Side-chain changes in a nanobody against carboxymethylenebutenolidase

The target was carboxymethylenebutenolidase from Alphaproteobacteria.

Target sequence: MGETITLRGADGFEFSAYHEQAFTPRKGGVIVLQEIFGIDRHIRADVERWAKAGYEAIAPSLYDRRERHFTAAHDPEGLAAGVAHARATPLEQALTDIAACRDFLAARGKVFVVGYCYGGSLTWLSAAKVEGIAAAASYYGSLVQANAALRPLCPTIIHLGHTDPGIPADEVEKAVHEHNPDVPVYIYEGAGHGFNNDSPERYNEEAADLARARTRELFENA

Starting nanobody sequence: QVQLVESGGGLVQAGGSLRLSCAASRRISDDYAMAWFRQAPGKEREFVAKILWGKDITTYGDSVKGRFTISRDKGKNTVYLQMDSLKPEDTAVYYCAAGDIIFGLGHPAEIEYWGQGTQVTVSS

Computed backbone of the complex, before any changes:
């Protein structure tokens, strides 16, 4: 069971993060970046999975400047609320909080970043803009295509669902490879947006298992 | 507050073409996309196409790819949907939409602004 801790970014803002120690001898630290819904049960579960795998894991509450400890249900009302908070959170402020998580983890070894949807976009941006990240895994981030020319500072992989209506996987792969031919882009047939989230209508177990395995392999070999 | 007003809907025979327009009441930020969704009777709104306002990058739903073309005129604050090779299954109310590109905009709840919709009917 993880704990909520407080961290302070370079801009002086204090924010909450869900934190769990590694359950086994520490392999490194992982920053887990939320979906639109805040630090919900899915993000807490992801932190716990990393902890069981031997990683100290932390998930920053990225909307704290707007509403501290925001979380929402995965329904239309919750999505609308999460959209409003993300819109009210400048990306540079989110990156400042991510850098604070990097600083917190770096004292004890390598730091990795993984993120989903909204967090998948921030993972791509972090890989290019936050120094000291050893590897990054981006899941279905909408900003990857528009930012495909950014160059990651670390080994980075991208996971995309082929049936995602908002993220054209084949076009994203083409754009990424035009500028970054060595970044793997994994496209999962039959998987839509949010395929790693175990909500009944979003989850694709086969794609999630494979994507998680590829992410684990990347981080363990970095 | 942004108001979106669609025009250009109507009745057309299968194989025909229509061009939809959507005018925004205020300047669209480069951090936004404009999009088209459609809703057939008894179905949920579904993504048709979007265009990133700043970078002119387009995305299409699988059922319309190759037949529909989205475009924009930034000077007129207007997005267009050219619909060619129309099929009866394209019959729907077409909605203009706009939202921040931090979201994929493939789900209706990610949309910040909606138009009132324009009917497109494709007869066999």
């Amino acid at each position: 069971m993880g704990e909520t801790i407080t961290l302070r970014g370079a801009d002086g803002f204090e924010f909450s993060a869900y934190h769990e120690q590694a359950f086994t001898p520490r392999k490194g630290g992982v920053i887990v970046l939320q979906e639109i819904f805040g630090i919900d049960r899915h993000i807490r579960a992801d932190v716990e999975r990393w902890a069981k795998a031997g990683y100290e894991a932390i998930a920053p509450s990225l909307y704290d400047r707007r509403e501290r400890h925001f979380t929402a249900a995965h329904d239309p009302e919750g999505l609308a609320a999460g959209v409003a908070h993300a819109r009210a959170t400048p990306l540079e402020q989110a990156l400042t909080d991510i850098a604070a998580c990097r600083d917190f983890l770096a004292a004890r070894g390598k730091v990795f970043v993984v993120g989903y949807c909204y967090g998948g976009s921030l993972t791509w941006l972090s890989a290019a803009k936050v120094e000291g990240i050893a590897a990054a895994a981006s899941y279905y981030g909408s900003l990857v295509q528009a930012n495909a020319a950014l160059r990651p500072l670390c080994p980075t992989i991208i996971h995309l669902g082929h049936t995602d209506p908002g993220i054209p996987a084949d076009e994203v792969e083409k754009a990424v490879h035009e500028h970054n031919p060595d970044v793997p882009v994994y496209i999962y047939e039959g998987a839509g947006h949010g395929f790693n989230n175990d909500s009944p209508e979003r989850y694709n177990e086969e794609a999630a298992d494979l994507a998680r395995a590829r992410t684990r392999e990347l981080f363990e070999n970095a | 507050q942004v108001q979106l007003v669609e025009s250009g809907g109507g009745l057309v025979q299968a194989g025909g073409s229509l061009r939809l327009s959507c005018a925004a009441s205020r300047r669209i930020s480069d951090d936004y996309a404009m999009a088209w969704f459609r809703q057939a009777p008894g179905k949920e709104r579904e993504f048709v196409a979007k265009i990133l306002w700043g970078k002119d990058i387009t995305t299409y739903g699988d059922s319309v790819k190759g037949r529909f073309t989205i475009s924009r005129d930034k000077g007129k604050n207007t997005v267009y949907l050219q619909m060619d090779s129309l099929k009866p299954e394209d019959t729907a109310v077409y909605y203009c939409a706009a939202g921040d590109i931090i979201f994929g905009l493939g789900h209706p709840a990610e949309i910040e602004y909606w138009g009132q919709g324009t009917q497109v009917t494709v007869s066999s």

All structures and binding effects described here were predicted by computation, not measured.

The first mutant combined K50->E in the nanobody's CDR2 with I102->D in CDR3. K50 had hydrogen-bonded to the backbone of target G166, while I102 lay against target L91, Y118 and L143 and made a backbone hydrogen bond to S142. Predicted binding was greatly reduced, and the starting design remained the baseline. The complex could not be modelled reliably. A charge in that hydrophobic patch was probably costly, though the two changes were not separated.

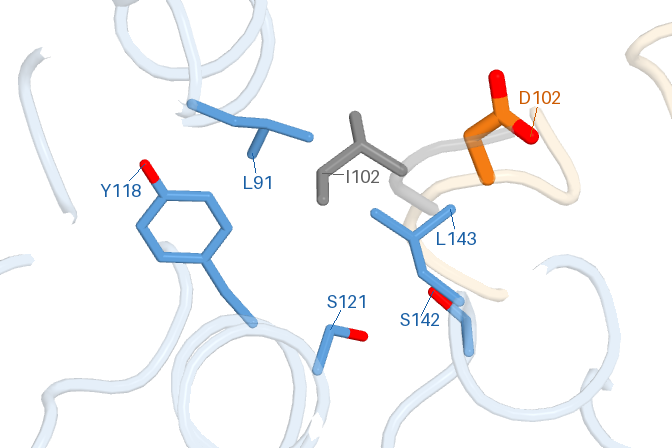
I102->D beside target L91, Y118, S142 and L143, with the old side chain gray, the new one orange and target residues blue. Throughout, dashed lines are the polar contacts of just the one model drawn; only those that persist from model to model count as bonds in the text.

E110->D shortened a CDR3 glutamate that only grazed target L79, V83 and R87. This sharply reduced predicted binding. The aspartate just brushed L79, and nanobody I57 lost its contact with target Q145, but these small differences did not explain so large an effect.

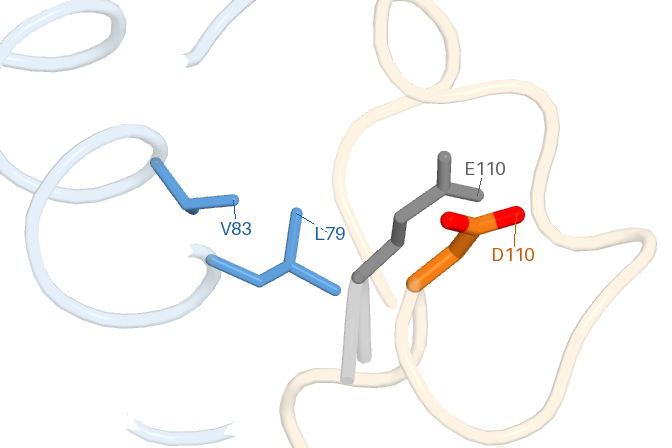
E110->D near target L79 and V83.

F103->W enlarged a CDR3 ring that rested on target I36, V83 and A86. Predicted binding was reduced. Tryptophan kept those partners and also reached target R87 and Y118, but the backbone hydrogen bond from nanobody I101 to target S142 disappeared. The bigger ring may have nudged the neighbouring main chain out of place.

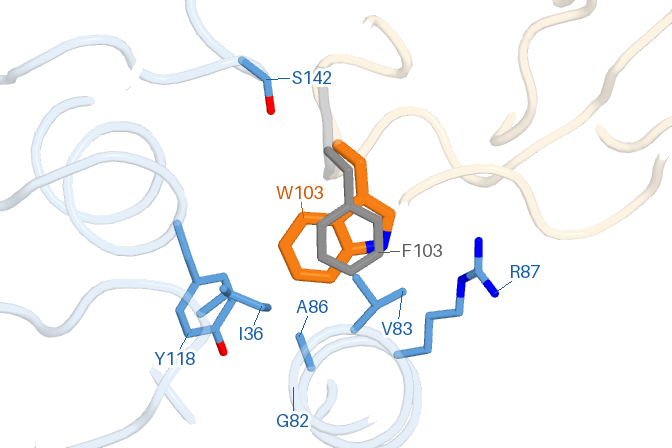
F103->W among target I36, V83, A86, R87 and Y118.

In CDR2, I57->Y replaced an isoleucine lying against target Q145. Predicted binding improved, and this mutant became the baseline. Tyrosine kept the Q145 contact and extended to target A175, while nanobody L52 gained target A146 and F103 left target I36. The longer, flat side chain probably covered these helical residues more fully.

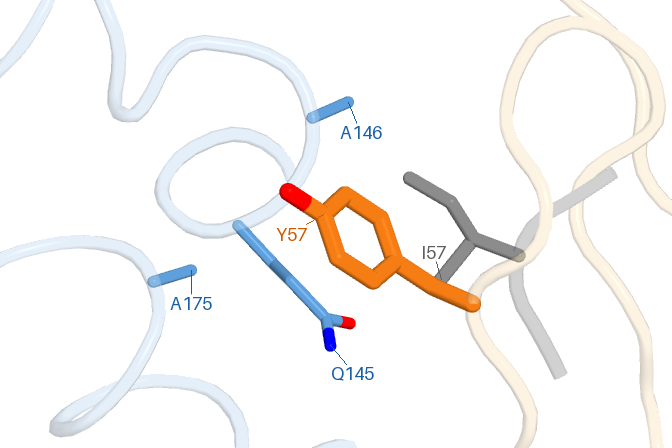
I57->Y with target Q145, A146 and A175.

On that background, E110->V put a small hydrophobic residue where the glutamate skimmed target V83 and R87. The result was reduced predicted binding. Valine settled against target L79 and V83, and nanobody I102 and F103 reached target S121 and I36, respectively. However, I102 left target L91, and the backbone bonding to target S142 passed from nanobody I101 and I102 to G104. The extra packing apparently came at the price of a less favorable seating of CDR3.

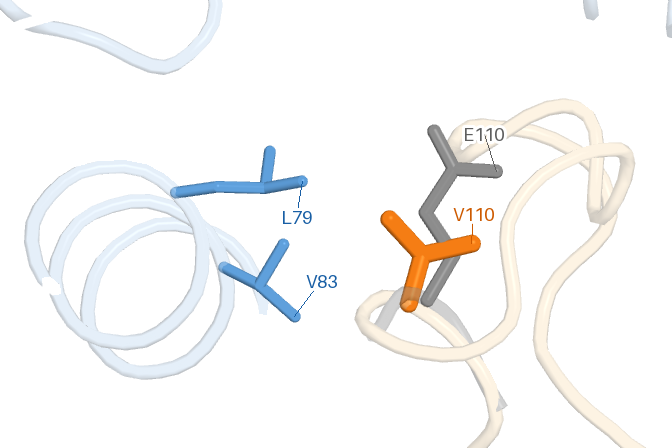
E110->V beside target L79 and V83.

E110->Q removed the charge from the same lightly contacting glutamate while keeping its length. Predicted binding was reduced relative to the baseline. Glutamine only brushed target L79 and V83, the bonding to target S142 again shifted to nanobody G104, and Y57 lost target A175. Together with the aspartate and valine results, this suggested that both the length and the charge of glutamate helped position the loop.

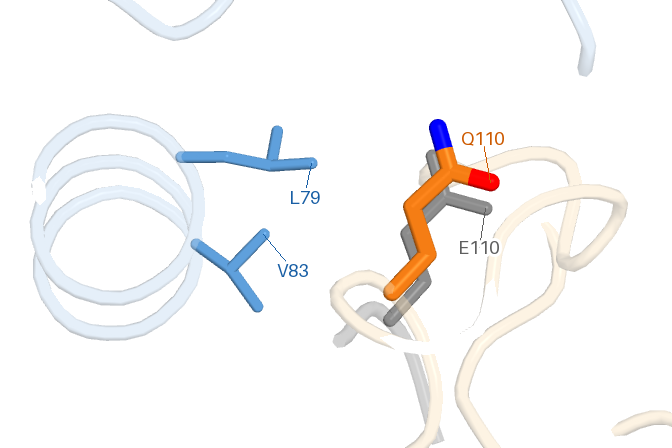
E110->Q with target L79 and V83.

I101->F introduced a ring at a CDR3 position that touched target L143 and bonded through its backbone to S142. A large reduction in predicted binding followed. Phenylalanine kept both interactions and added target A146, while nanobody F103 regained target I36 and Y57 lost target A175. The ring may have been too bulky, although the contacts alone did not account for the size of the loss.

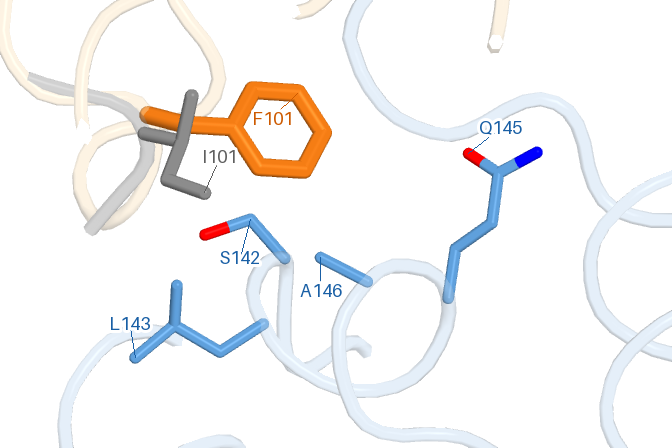
I101->F near target S142, L143 and A146.

The next mutant paired I101->N with I102->M. Both isoleucines had contacted target L143 and made backbone bonds to S142, and I102 also reached target L91 and Y118. Predicted binding was strongly reduced. Asparagine made only glancing contacts and lost its S142 bond, while methionine kept S142 and L143 but traded L91 and Y118 for target A86. The patch seemed to prefer branched hydrophobic side chains, though neither change could be blamed alone.

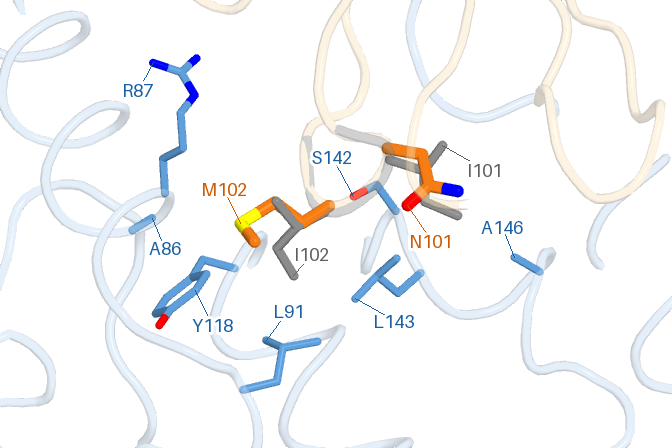
I101->N and I102->M among target A86, L91, Y118, S142 and L143.

D100->N and G104->T were made together in CDR3. D100 had no persistent contact with the target, and G104 came just within reach of target S142 and G166. The pair improved predicted binding, and both changes entered the baseline. N100 still made no lasting contact, but T104 lay against target G166 and I167, and nanobody F103 recovered target I36. Threonine plausibly filled space that glycine had left empty, although removing the charge at position 100 may also have contributed.

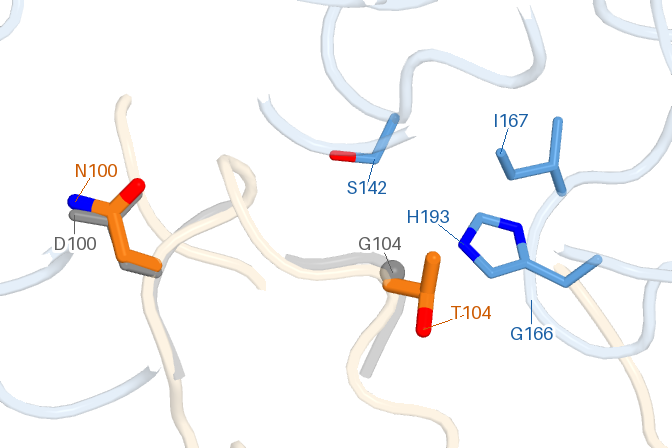
D100->N and G104->T with target S142, G166, I167 and H193.

T104->Q then lengthened the side chain resting on target G166 and I167. Predicted binding was reduced. Glutamine hydrogen-bonded to target D164 and H193 and lay against G166 and H193, but gave up I167. The new polar bonds, which compete with water, perhaps did not repay the lost hydrophobic contact.

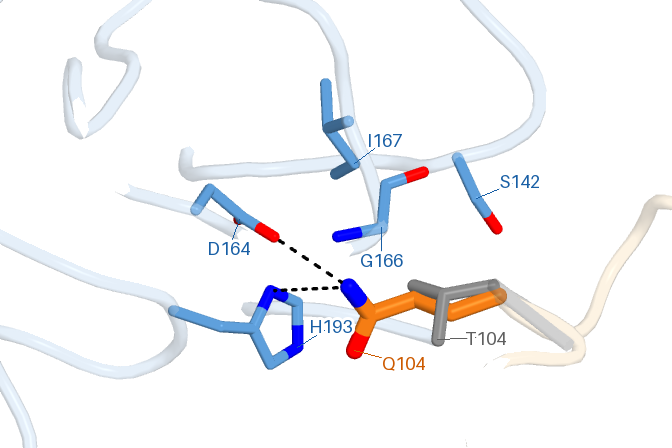
T104->Q near target D164, G166, I167 and H193.

Back in CDR2, T59->Y replaced a threonine that sat against target P168. The change reduced predicted binding. Tyrosine touched both P168 and G166 of the target, but nanobody L52 came away from target A146. A large ring here may have shifted the way CDR2 met the surface.

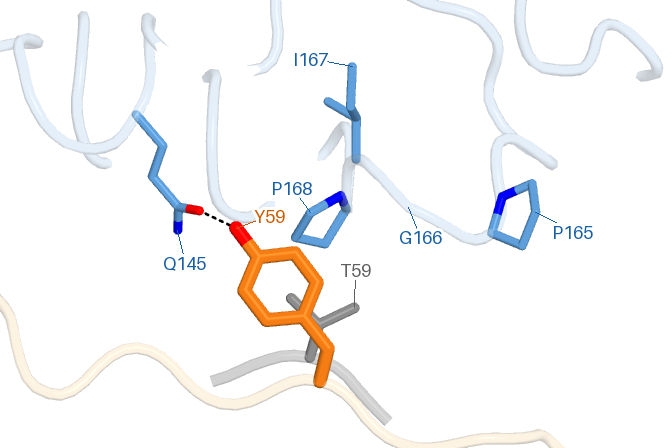
T59->Y beside the target loop from P165 to P168.

L52->R and Y57->K placed positive charges in CDR2, where leucine had touched target A146 and tyrosine had covered target Q145 and A175. Predicted binding was greatly reduced, and no dependable model of the complex emerged. Long cationic side chains were presumably a poor match for these uncharged partners, but their separate effects were unknown.

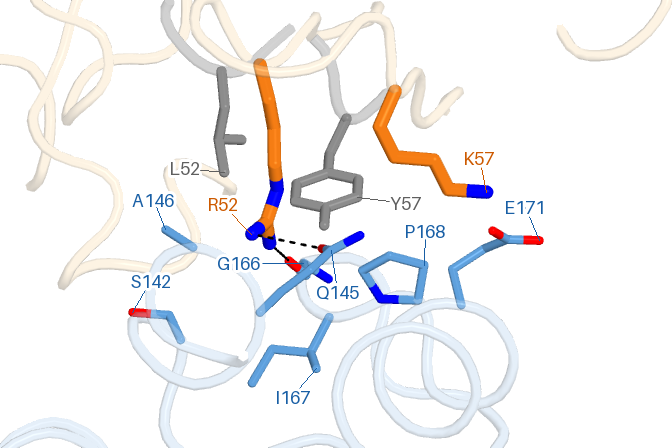
L52->R and Y57->K with target Q145, A146, P168 and E171.

G106->T added a side chain at a CDR3 position with no consistent target contact. Predicted binding improved, and the change was carried into the baseline. Threonine only grazed target P165 and G166, which hardly explained the gain. Replacing a flexible glycine may have helped hold the loop in its bound shape.

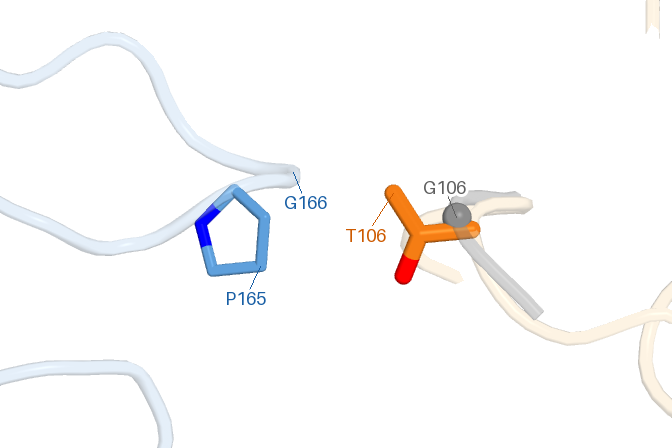
G106->T near target P165 and G166.

Y57->T was combined with I102->G. In this baseline, Y57 contacted target Q145, while I102 lay against target Y118 and L143 and made its backbone bond to S142. Predicted binding was much reduced. T57 hydrogen-bonded to Q145 and reached target P168 and E171, but G102 scarcely met the target, and nanobody E112 lost its packing and salt bridge with target R87. Removing the isoleucine anchor was a likely cause, though the loss of tyrosine could have shared in it.

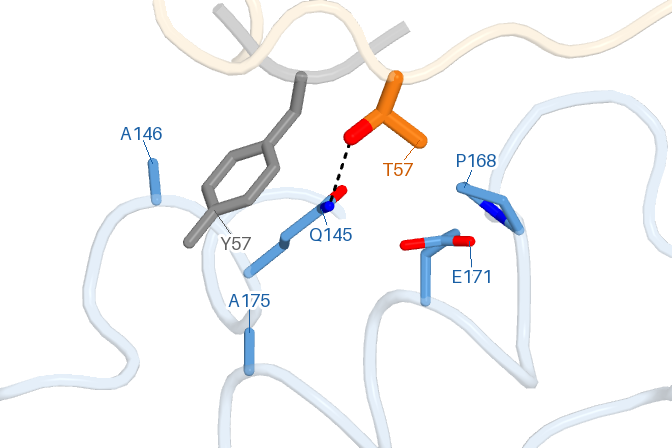
Y57->T among target Q145, P168, E171 and A175.

T104->R put a long, charged side chain in place of the threonine touching target I167. Predicted binding was essentially unchanged, so the baseline kept threonine. Arginine retained I167, also lay against target G166 and H193, hydrogen-bonded to H193 and formed a salt bridge with target D164. Keeping I167 may explain why it was tolerated where glutamine was not, with the cost of ordering and desolvating it offsetting the new bonds.

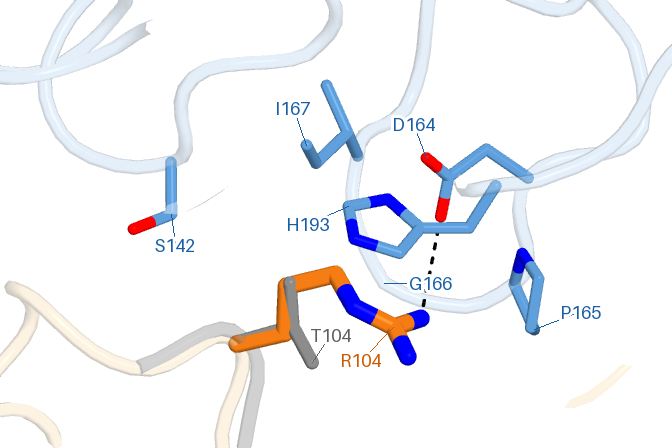
T104->R with target D164, G166, I167 and H193.

The best design overall carried I57->Y, D100->N, G104->T and G106->T. Its predicted binding was greatly improved over the start, and its interface was modelled with confidence.

Final nanobody sequence: QVQLVESGGGLVQAGGSLRLSCAASRRISDDYAMAWFRQAPGKEREFVAKILWGKDYTTYGDSVKGRFTISRDKGKNTVYLQMDSLKPEDTAVYYCAAGNIIFTLTHPAEIEYWGQGTQVTVSS

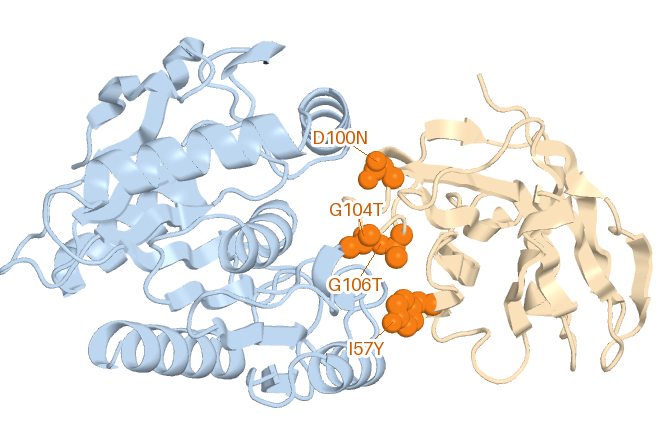
The whole final complex, with the target pale blue, the nanobody pale orange and side chains that differ from the start as orange spheres.

Taken together, the predictions favored a binder built around a closely fitted hydrophobic stretch of CDR3. Isoleucines at 101 and 102 covered target L143 and Y118 between them, with their backbones bonded to S142, and phenylalanine at 103 met target I36, V83, A86 and R87. Position 104 did best with a side chain reaching target I167, threonine was preferred to glycine at 106, and glutamate was preferred to every replacement tried at 110. In CDR2, the predictions favored tyrosine at 57 against target Q145 and a small threonine at 59 against target P168. Nanobody K50 bonding to target G166, H107 and A109 resting on target L79, and E112 pairing with target R87 completed the modelled interface, though none was tested alone.

The changes to avoid, by these predictions, were larger rings at 59, 101 and 103, and combinations that stripped the isoleucines from 101 or 102 or put positive charges at 52 and 57. Extra contacts generally did not improve predicted binding when they cost the existing backbone bonds to target S142.